A loop histidine, in the company of tyrosines and aliphatic side chains, marks the binding site on this target, the ascorbate-specific PTS system EIIA component from Anaerococcus.

Target sequence: MISEIIEKGLFDFYDKIDTWQDAIIKSCNKLVEKDIVDDSYAKQVIETVEKYGPYIVLIPGVAMPHCQECADGVKDTAVAFMKVENPVVFDENDRDKDAKIFFTIASENNEKHLENIAQLSDILCDEEIVEAFNQAKNVDDLIKISKKYNI

The starting 70-residue minibinder: GKVTREEIKELAKQAQEDPEAFKKEAMELMKEVKNAEESMKKRLKESLELVGFIGIPGAILNFAQLKKNQ

Backbone model:
Amino acid sequence: MISEIIEKGLFDFYDKIDTWQDAIIKSCNKLVEKDIVDDSYAKQVIETVEKYGPYIVLIPGVAMPHCQECADGVKDTAVAFMKVENPVVFDENDRDKDAKIFFTIASENNEKHLENIAQLSDILCDEEIVEAFNQAKNVDDLIKISKKYNI
Amino acid sequence: GKVTREEIKELAKQAQEDPEAFKKEAMELMKEVKNAEESMKKRLKESLELVGFIGIPGAILNFAQLKKNQ
């Protein structure tokens, strides 16, 4: 997963992003640039978060922007990485909904979606790997993580 | 408690194909794991309460984390 993100240039790094809406937009930028999703994809994810709450924050510090019901804007299957140095706040009353690490998933169908979720969940269950992502500041750090953990 | 990628794939498949069975297993796991942080159980509960497929990714990851603490 991570080696493919690096090879395809599906990564980004920011110091600060002022709102979670803008974080979702920016988390999709590389997927839009590579024509994997259209620019409606981020808007649909934002709309779903506004409706249901921050369901995309899976564990403290880690968000996974995705939309199962938004297949219309997805042209290919890929995962993008974004790191934000200052935590993005999704809920002012819950620091467990802050996120620095963003894995944005675009999936053509449910089968590919479940494969991406399973692979990402395997990675994110490892506290050592999550901490490595927390410390990552540039692509060279991602390369080291990918090689060290064979991901 | 160790959780493999193959086990996570089976959890994902079960959650999609039989959500009621998956919810039942998640409820049992939360009762069995006594030393897990309450925030971990809260996240699993929140994921299970979401409508349709929106809750599945959070439920799978938090189920796997909770099972690792079993």

All structures and outcomes here are computed rather than measured, so read each as a prediction.

## Step 1: I60→V

Problem: If the binder carried I60→V in helix 4, would its predicted binding get stronger?

Solution: Yes, much stronger, and the swap is kept. Isoleucine rests against target I117, whereas the smaller valine only grazes I117 and S121. Trimming it may let the binder settle differently: binder R5, K9 and L50 gain contacts with target A118, E111 and Y52, respectively, though binder Q16 leaves target L114.

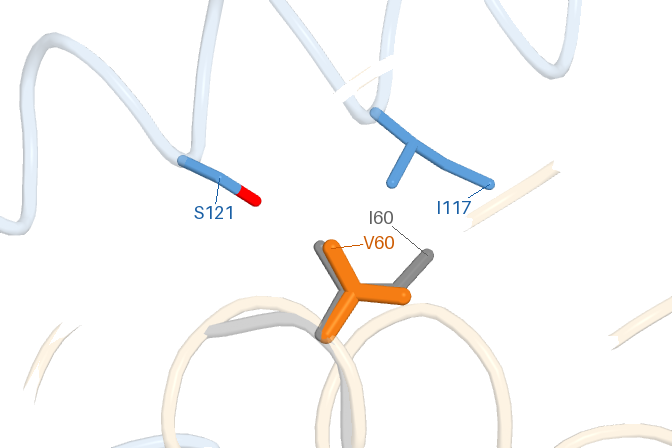
I60→V near target I117 and S121, with the old side chain gray, the new one orange and target residues blue. Each close-up shows one of several predicted models, with close polar atoms joined by dashes; the description keeps to bonds found in a majority of the models.

## Step 2: P57→W

Problem: True or false: P57→W in helix 4 would cost the binder some predicted binding.

Solution: True, a great deal is lost. Proline nestles among target L58, M64, H66 and I117. With tryptophan, the binder cannot be placed reliably, perhaps because the large ring does not fit there.

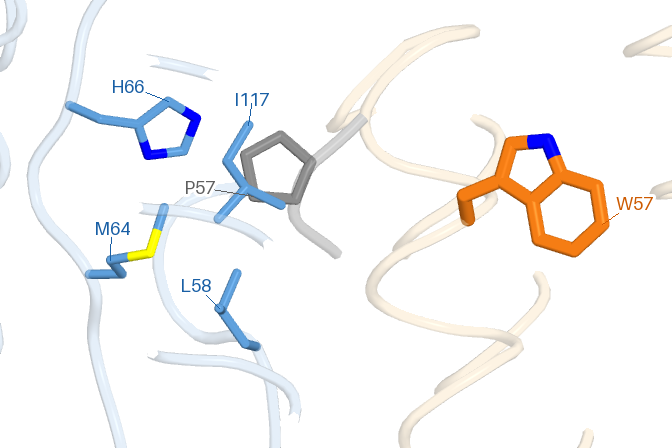
P57→W laid onto the earlier pose, with target L58, M64, H66 and I117.

## Step 3: Q65→E

Problem: Indicate whether Q65→E in helix 4 raises, lowers or preserves predicted binding.

Solution: It lowers it sharply. Both side chains only skim target I59, L124 and C125, but contacts elsewhere disappear, including binder I54's backbone hydrogen bond to target H66. A negative charge may be unwelcome near target D126 and E127.

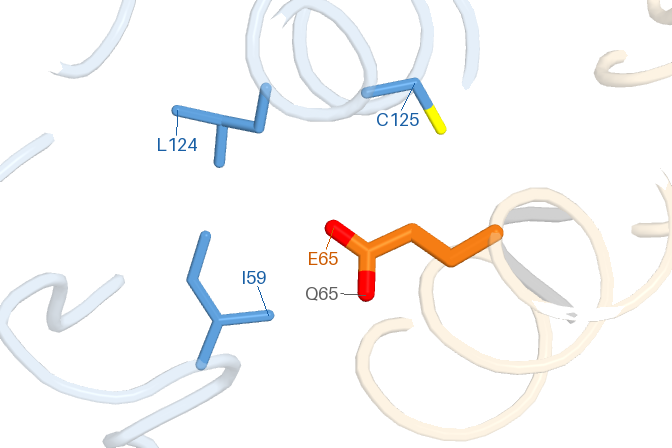
Q65→E beside target I59, L124 and C125.

## Step 4: K9→L and F53→K

Problem: With K9→L in helix 1 and F53→K in a loop, would modelled binding strengthen?

Solution: Yes, and both swaps join the best design so far. Binder position 9 trades salt bridges to target E111 and E115 for nonpolar contact with L114, while keeping A118. Binder position 53 loses its hold on target Y52. Leucine plausibly suits its hydrophobic neighbours, but neither swap can be credited alone.

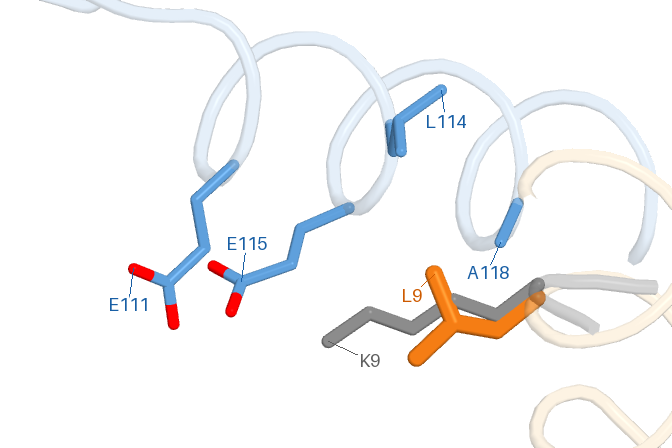
K9→L among target E111, L114, E115 and A118.

## Step 5: R5→K

Problem: True or false: R5→K in helix 1 would reduce predicted binding.

Solution: False; it stays about the same, and the swap is not adopted. Lysine keeps arginine's positive charge and lies against the same target residues, A118, Q119 and D122.

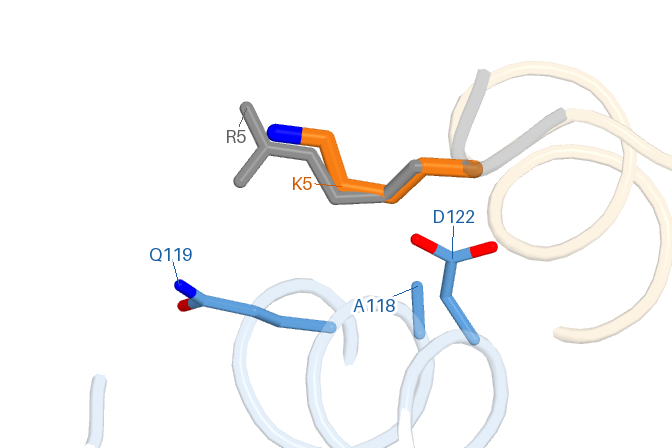
R5→K against target A118, Q119 and D122.

## Step 6: I54→K

Problem: Does I54→K in helix 4 raise, lower or preserve computed binding?

Solution: It lowers it. Lysine retains the contacts with target T48, Y52 and Y55 and adds a salt bridge to E69. That bridge may not repay the cost of partly burying a charge among aromatic rings.

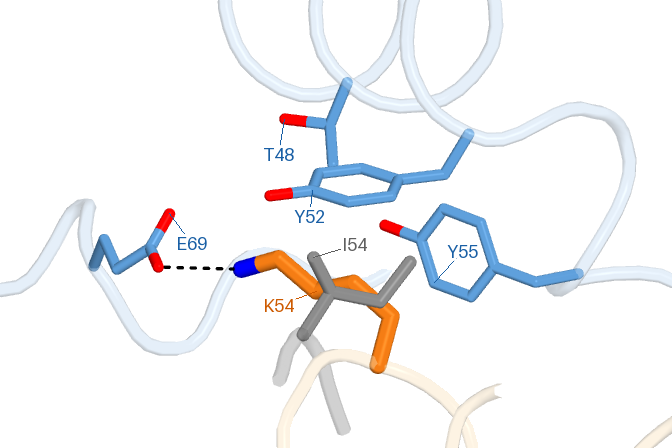
I54→K with target T48, Y52, Y55 and E69.

## Step 7: I8→W and P57→S

Problem: If the binder carried I8→W in helix 1 and P57→S in helix 4, would predicted binding improve?

Solution: No, it would weaken greatly. Tryptophan keeps isoleucine's contacts, reaches target C125 and hydrogen-bonds to D122. Serine, however, retains only target I117, giving up L58, M64 and H66. Losing proline's nonpolar ring is a plausible cause, though the swaps are not separated.

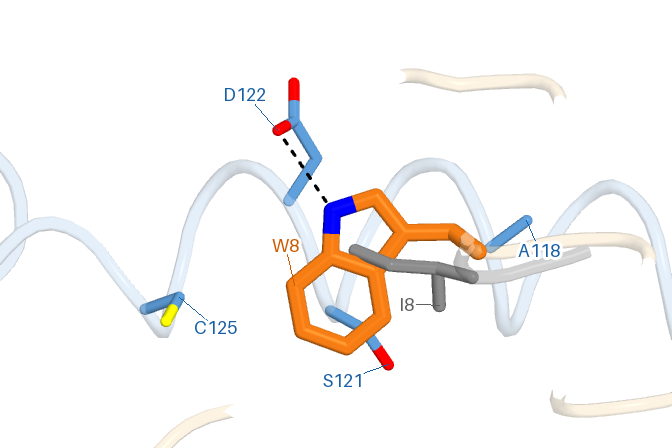
I8→W beside target A118, S121, D122 and C125.

## Step 8: R5→Q

Problem: True or false: R5→Q would cost some modelled binding.

Solution: True, some is lost. Glutamine still meets target A118, Q119 and D122, but binder V60 slips off target I117. A neutral, polar side chain may suit this spot less well.

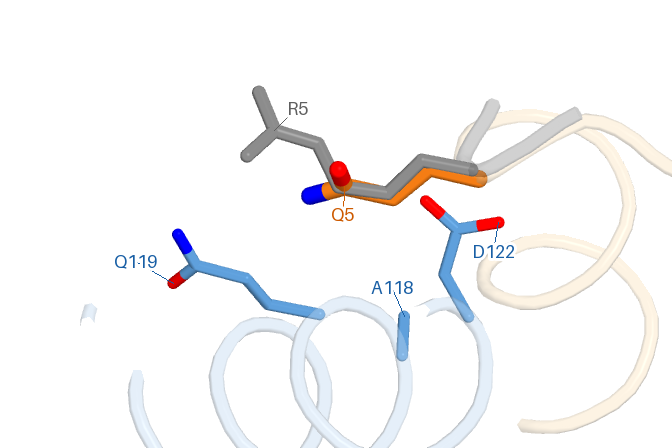
R5→Q against target A118, Q119 and D122.

## Step 9: I56→L

Problem: Indicate whether I56→L in helix 4 raises, lowers or preserves predicted binding.

Solution: It roughly preserves it, so isoleucine stays. Both isomers lean on target I117, suggesting that the branch point matters little.

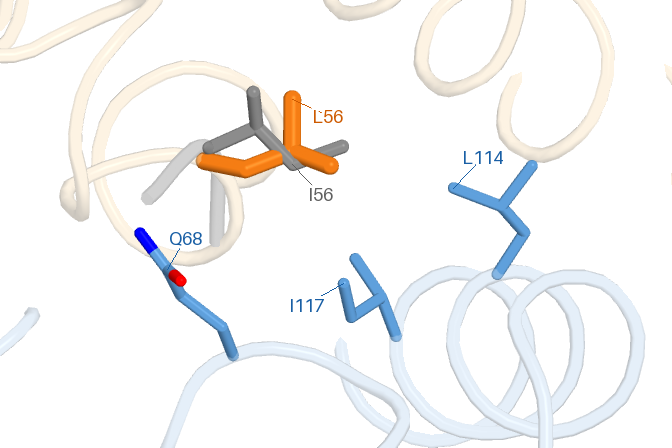
I56→L near target Q68, L114 and I117.

## Step 10: R43→K and Q65→K

Problem: Would R43→K in helix 3, together with Q65→K in helix 4, strengthen computed binding?

Solution: No, it would weaken instead. Arginine spans target I59 and P60, while the shorter lysine reaches only P60. Binder position 65 keeps target C125, but binder V60 loses target I117. Either swap could be responsible.

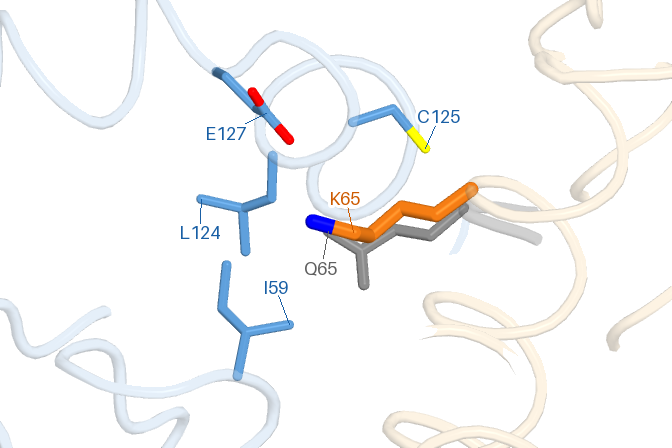
Q65→K near target I59, L124, C125 and E127.

## Step 11: N62→I

Problem: True or false: N62→I in helix 4 would weaken predicted binding.

Solution: True. Asparagine brushes target L58 and I59, and isoleucine brushes only L58. Such light contacts explain little, although a polar amide may sit more comfortably beside this loop's backbone.

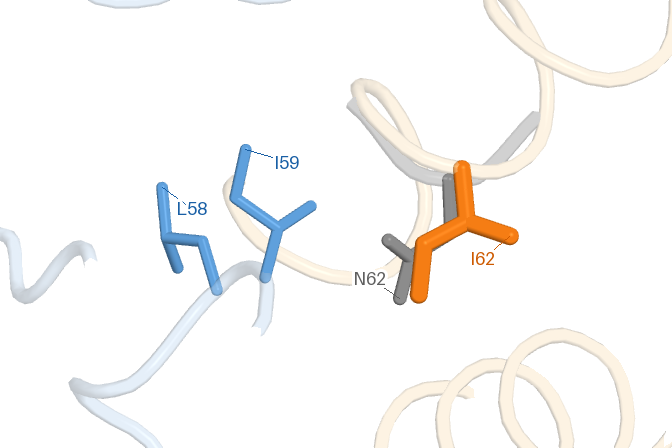
N62→I beside target L58 and I59.

## Step 12: I56→V and G58→L

Problem: Do I56→V and G58→L, both in helix 4, raise, lower or preserve modelled binding?

Solution: They lower it greatly. Valine gives up target I117. The new leucine presses on target L58, which glycine hardly reaches, and binder R43 loses target I59 and P60. Added bulk may wedge the binder away from this loop, but neither swap is tested alone.

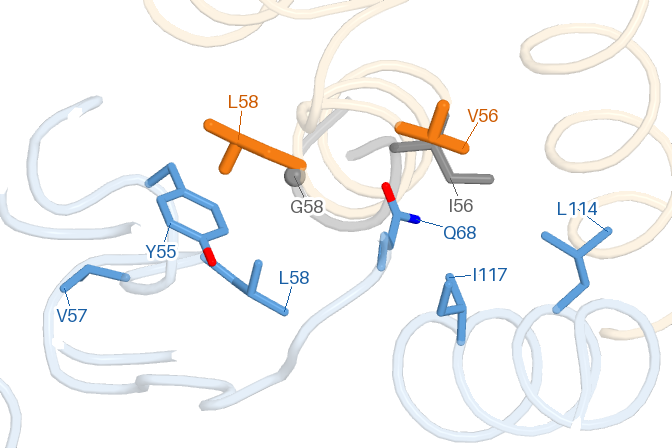
G58→L and I56→V with target Y55, L58, Q68 and I117.

## Step 13: A64→N

Problem: If the binder carried A64→N in helix 4, would its predicted binding get stronger?

Solution: No, it would be far weaker. Alanine lightly touches target C125, and the variant has no dependable bound arrangement. There may be too little room for a larger, polar group.

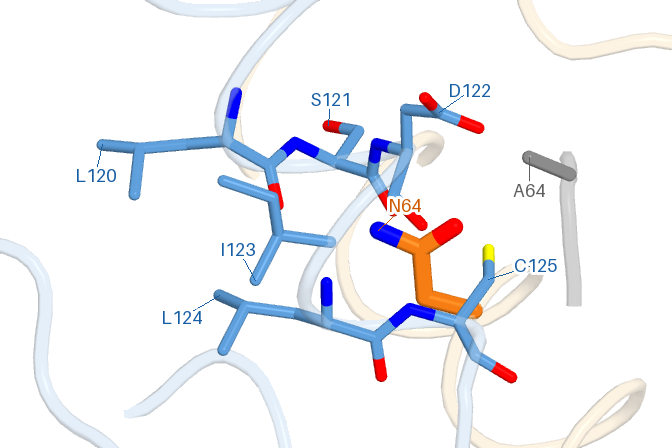
A64→N laid onto the earlier pose, beside target L120 through C125.

## Step 14: N62→V

Problem: True or false: N62→V would cost some computed binding.

Solution: True. Valine loses asparagine's faint contacts with target L58 and I59, while binder R43 and Q65 let go of target P60 and C125. As with isoleucine, a branched, nonpolar side chain seems poorly matched to this loop.

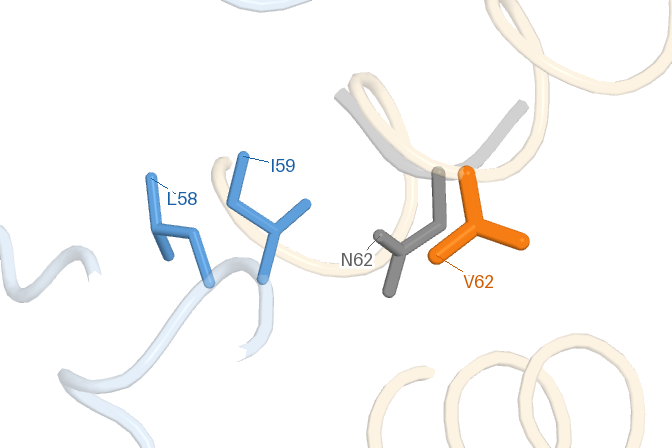
N62→V beside target L58 and I59.

## Step 15: V3→M

Problem: Indicate whether V3→M, in the binder's opening loop, raises, lowers or preserves predicted binding.

Solution: It raises it, and the swap joins the best design so far. Both side chains merely graze target D122, and binder R43 loses target I59, so the contacts do not explain the gain.

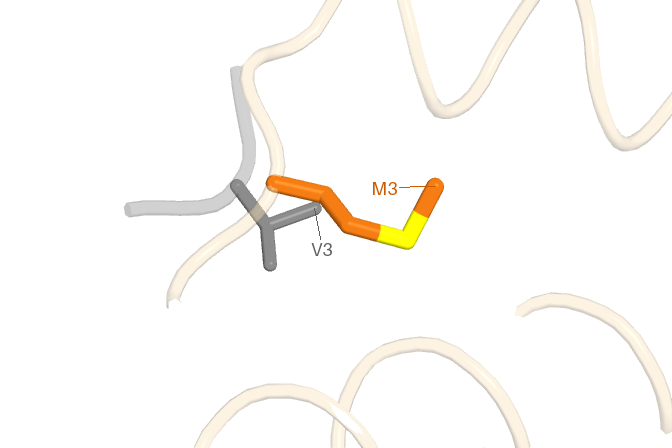
V3→M, with no target residue close enough to draw.

## Step 16: I8→K

Problem: Would I8→K in helix 1 make modelled binding stronger?

Solution: No, it would weaken. Lysine covers target A118, S121 and D122 as isoleucine does, and forms a salt bridge with D122. Stripping water from the charge may cost more than the bridge returns.

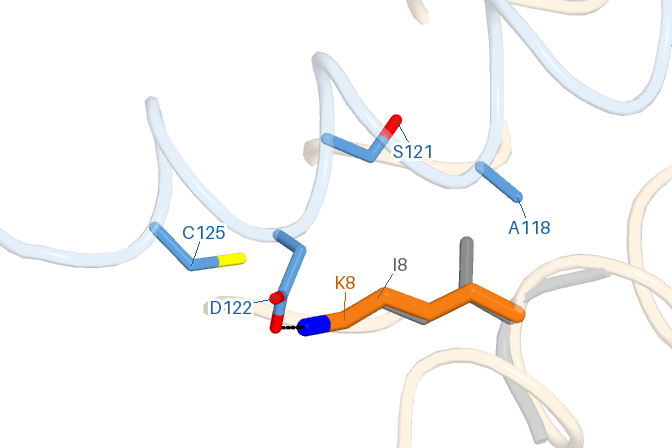
I8→K with target A118, S121, D122 and C125.

## Step 17: R5→L

Problem: True or false: R5→L would cost some predicted binding.

Solution: False; it is about unchanged, and arginine stays. Leucine maintains the contacts with target A118, Q119 and D122, so a positive charge appears dispensable here.

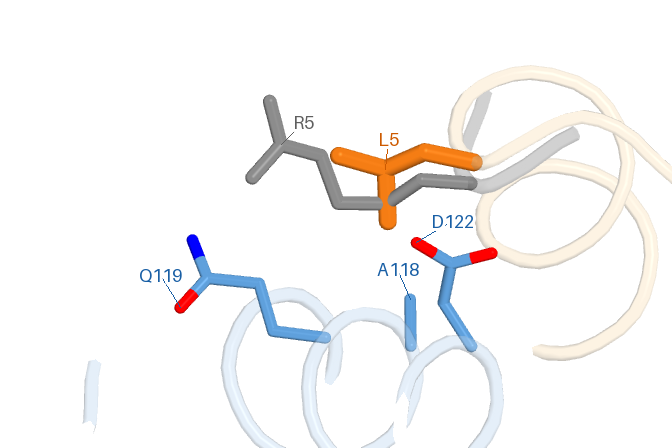
R5→L against target A118, Q119 and D122.

## Step 18: R5→Q and L61→Y

Problem: Do R5→Q in helix 1 and L61→Y in helix 4 raise, lower or preserve computed binding?

Solution: They lower it. Glutamine keeps arginine's contacts. Tyrosine keeps leucine's contacts with target L58, I59, S121 and L124, adding C125 and a hydrogen bond to the L124 backbone. Since R5→Q alone is unfavourable in step 8, tyrosine may not be to blame.

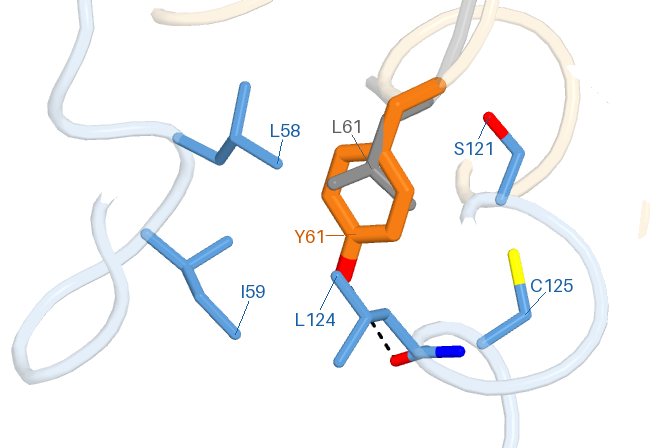
L61→Y among target L58, I59, S121, L124 and C125.

## Step 19: R5→M

Problem: If the binder carried R5→M, would predicted binding get stronger?

Solution: No, it would fall steeply. Methionine meets target I59 instead of A118, Q119 and D122, and binder V60 leaves target I117, suggesting a shifted pose. The contacts do not reveal why leucine is tolerated and methionine is not.

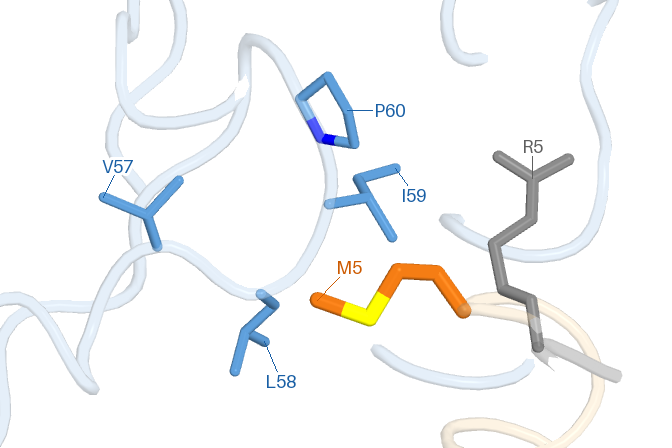
R5→M with the old binder laid onto the new pose, near target V57, L58, I59 and P60.

## What the predictions favour

The best design overall carries V3→M, K9→L, F53→K and I60→V, and is predicted to bind far better than the start.

Its sequence: GKMTREEILELAKQAQEDPEAFKKEAMELMKEVKNAEESMKKRLKESLELVGKIGIPGAVLNFAQLKKNQ

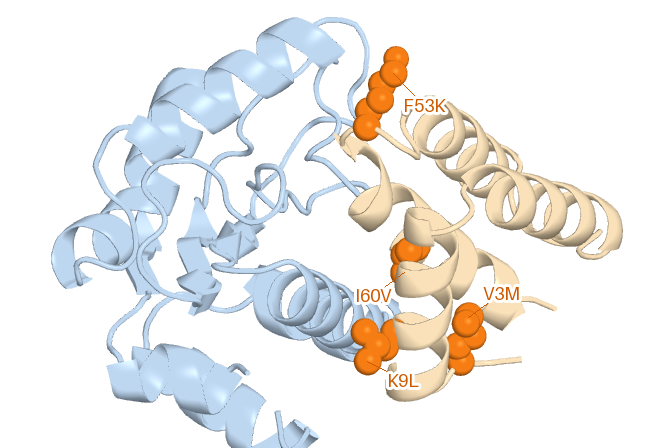
The final complex, with the target pale blue, the binder pale orange and changed side chains as orange spheres.

The predictions favour a closely fitted, nonpolar face on binder helix 4: isoleucine at 54 against target Y52 and Y55, proline at 57 against target M64, H66 and I117, and a compact valine at 60 beside target I117. Binder L61 spans target L58, I59 and L124.

On binder helix 1, they favour aliphatic side chains at 8 and probably 9, facing the target helix around A118. Binder position 5 accepts arginine, lysine or leucine, but fares worse with glutamine and much worse with methionine. Methionine at 3 helps for unclear reasons.

They disfavour lysine at binder positions 8 and 54 despite new salt bridges, branched nonpolar residues at 62, glutamate at 65, and extra bulk at 57, 64 and possibly 58.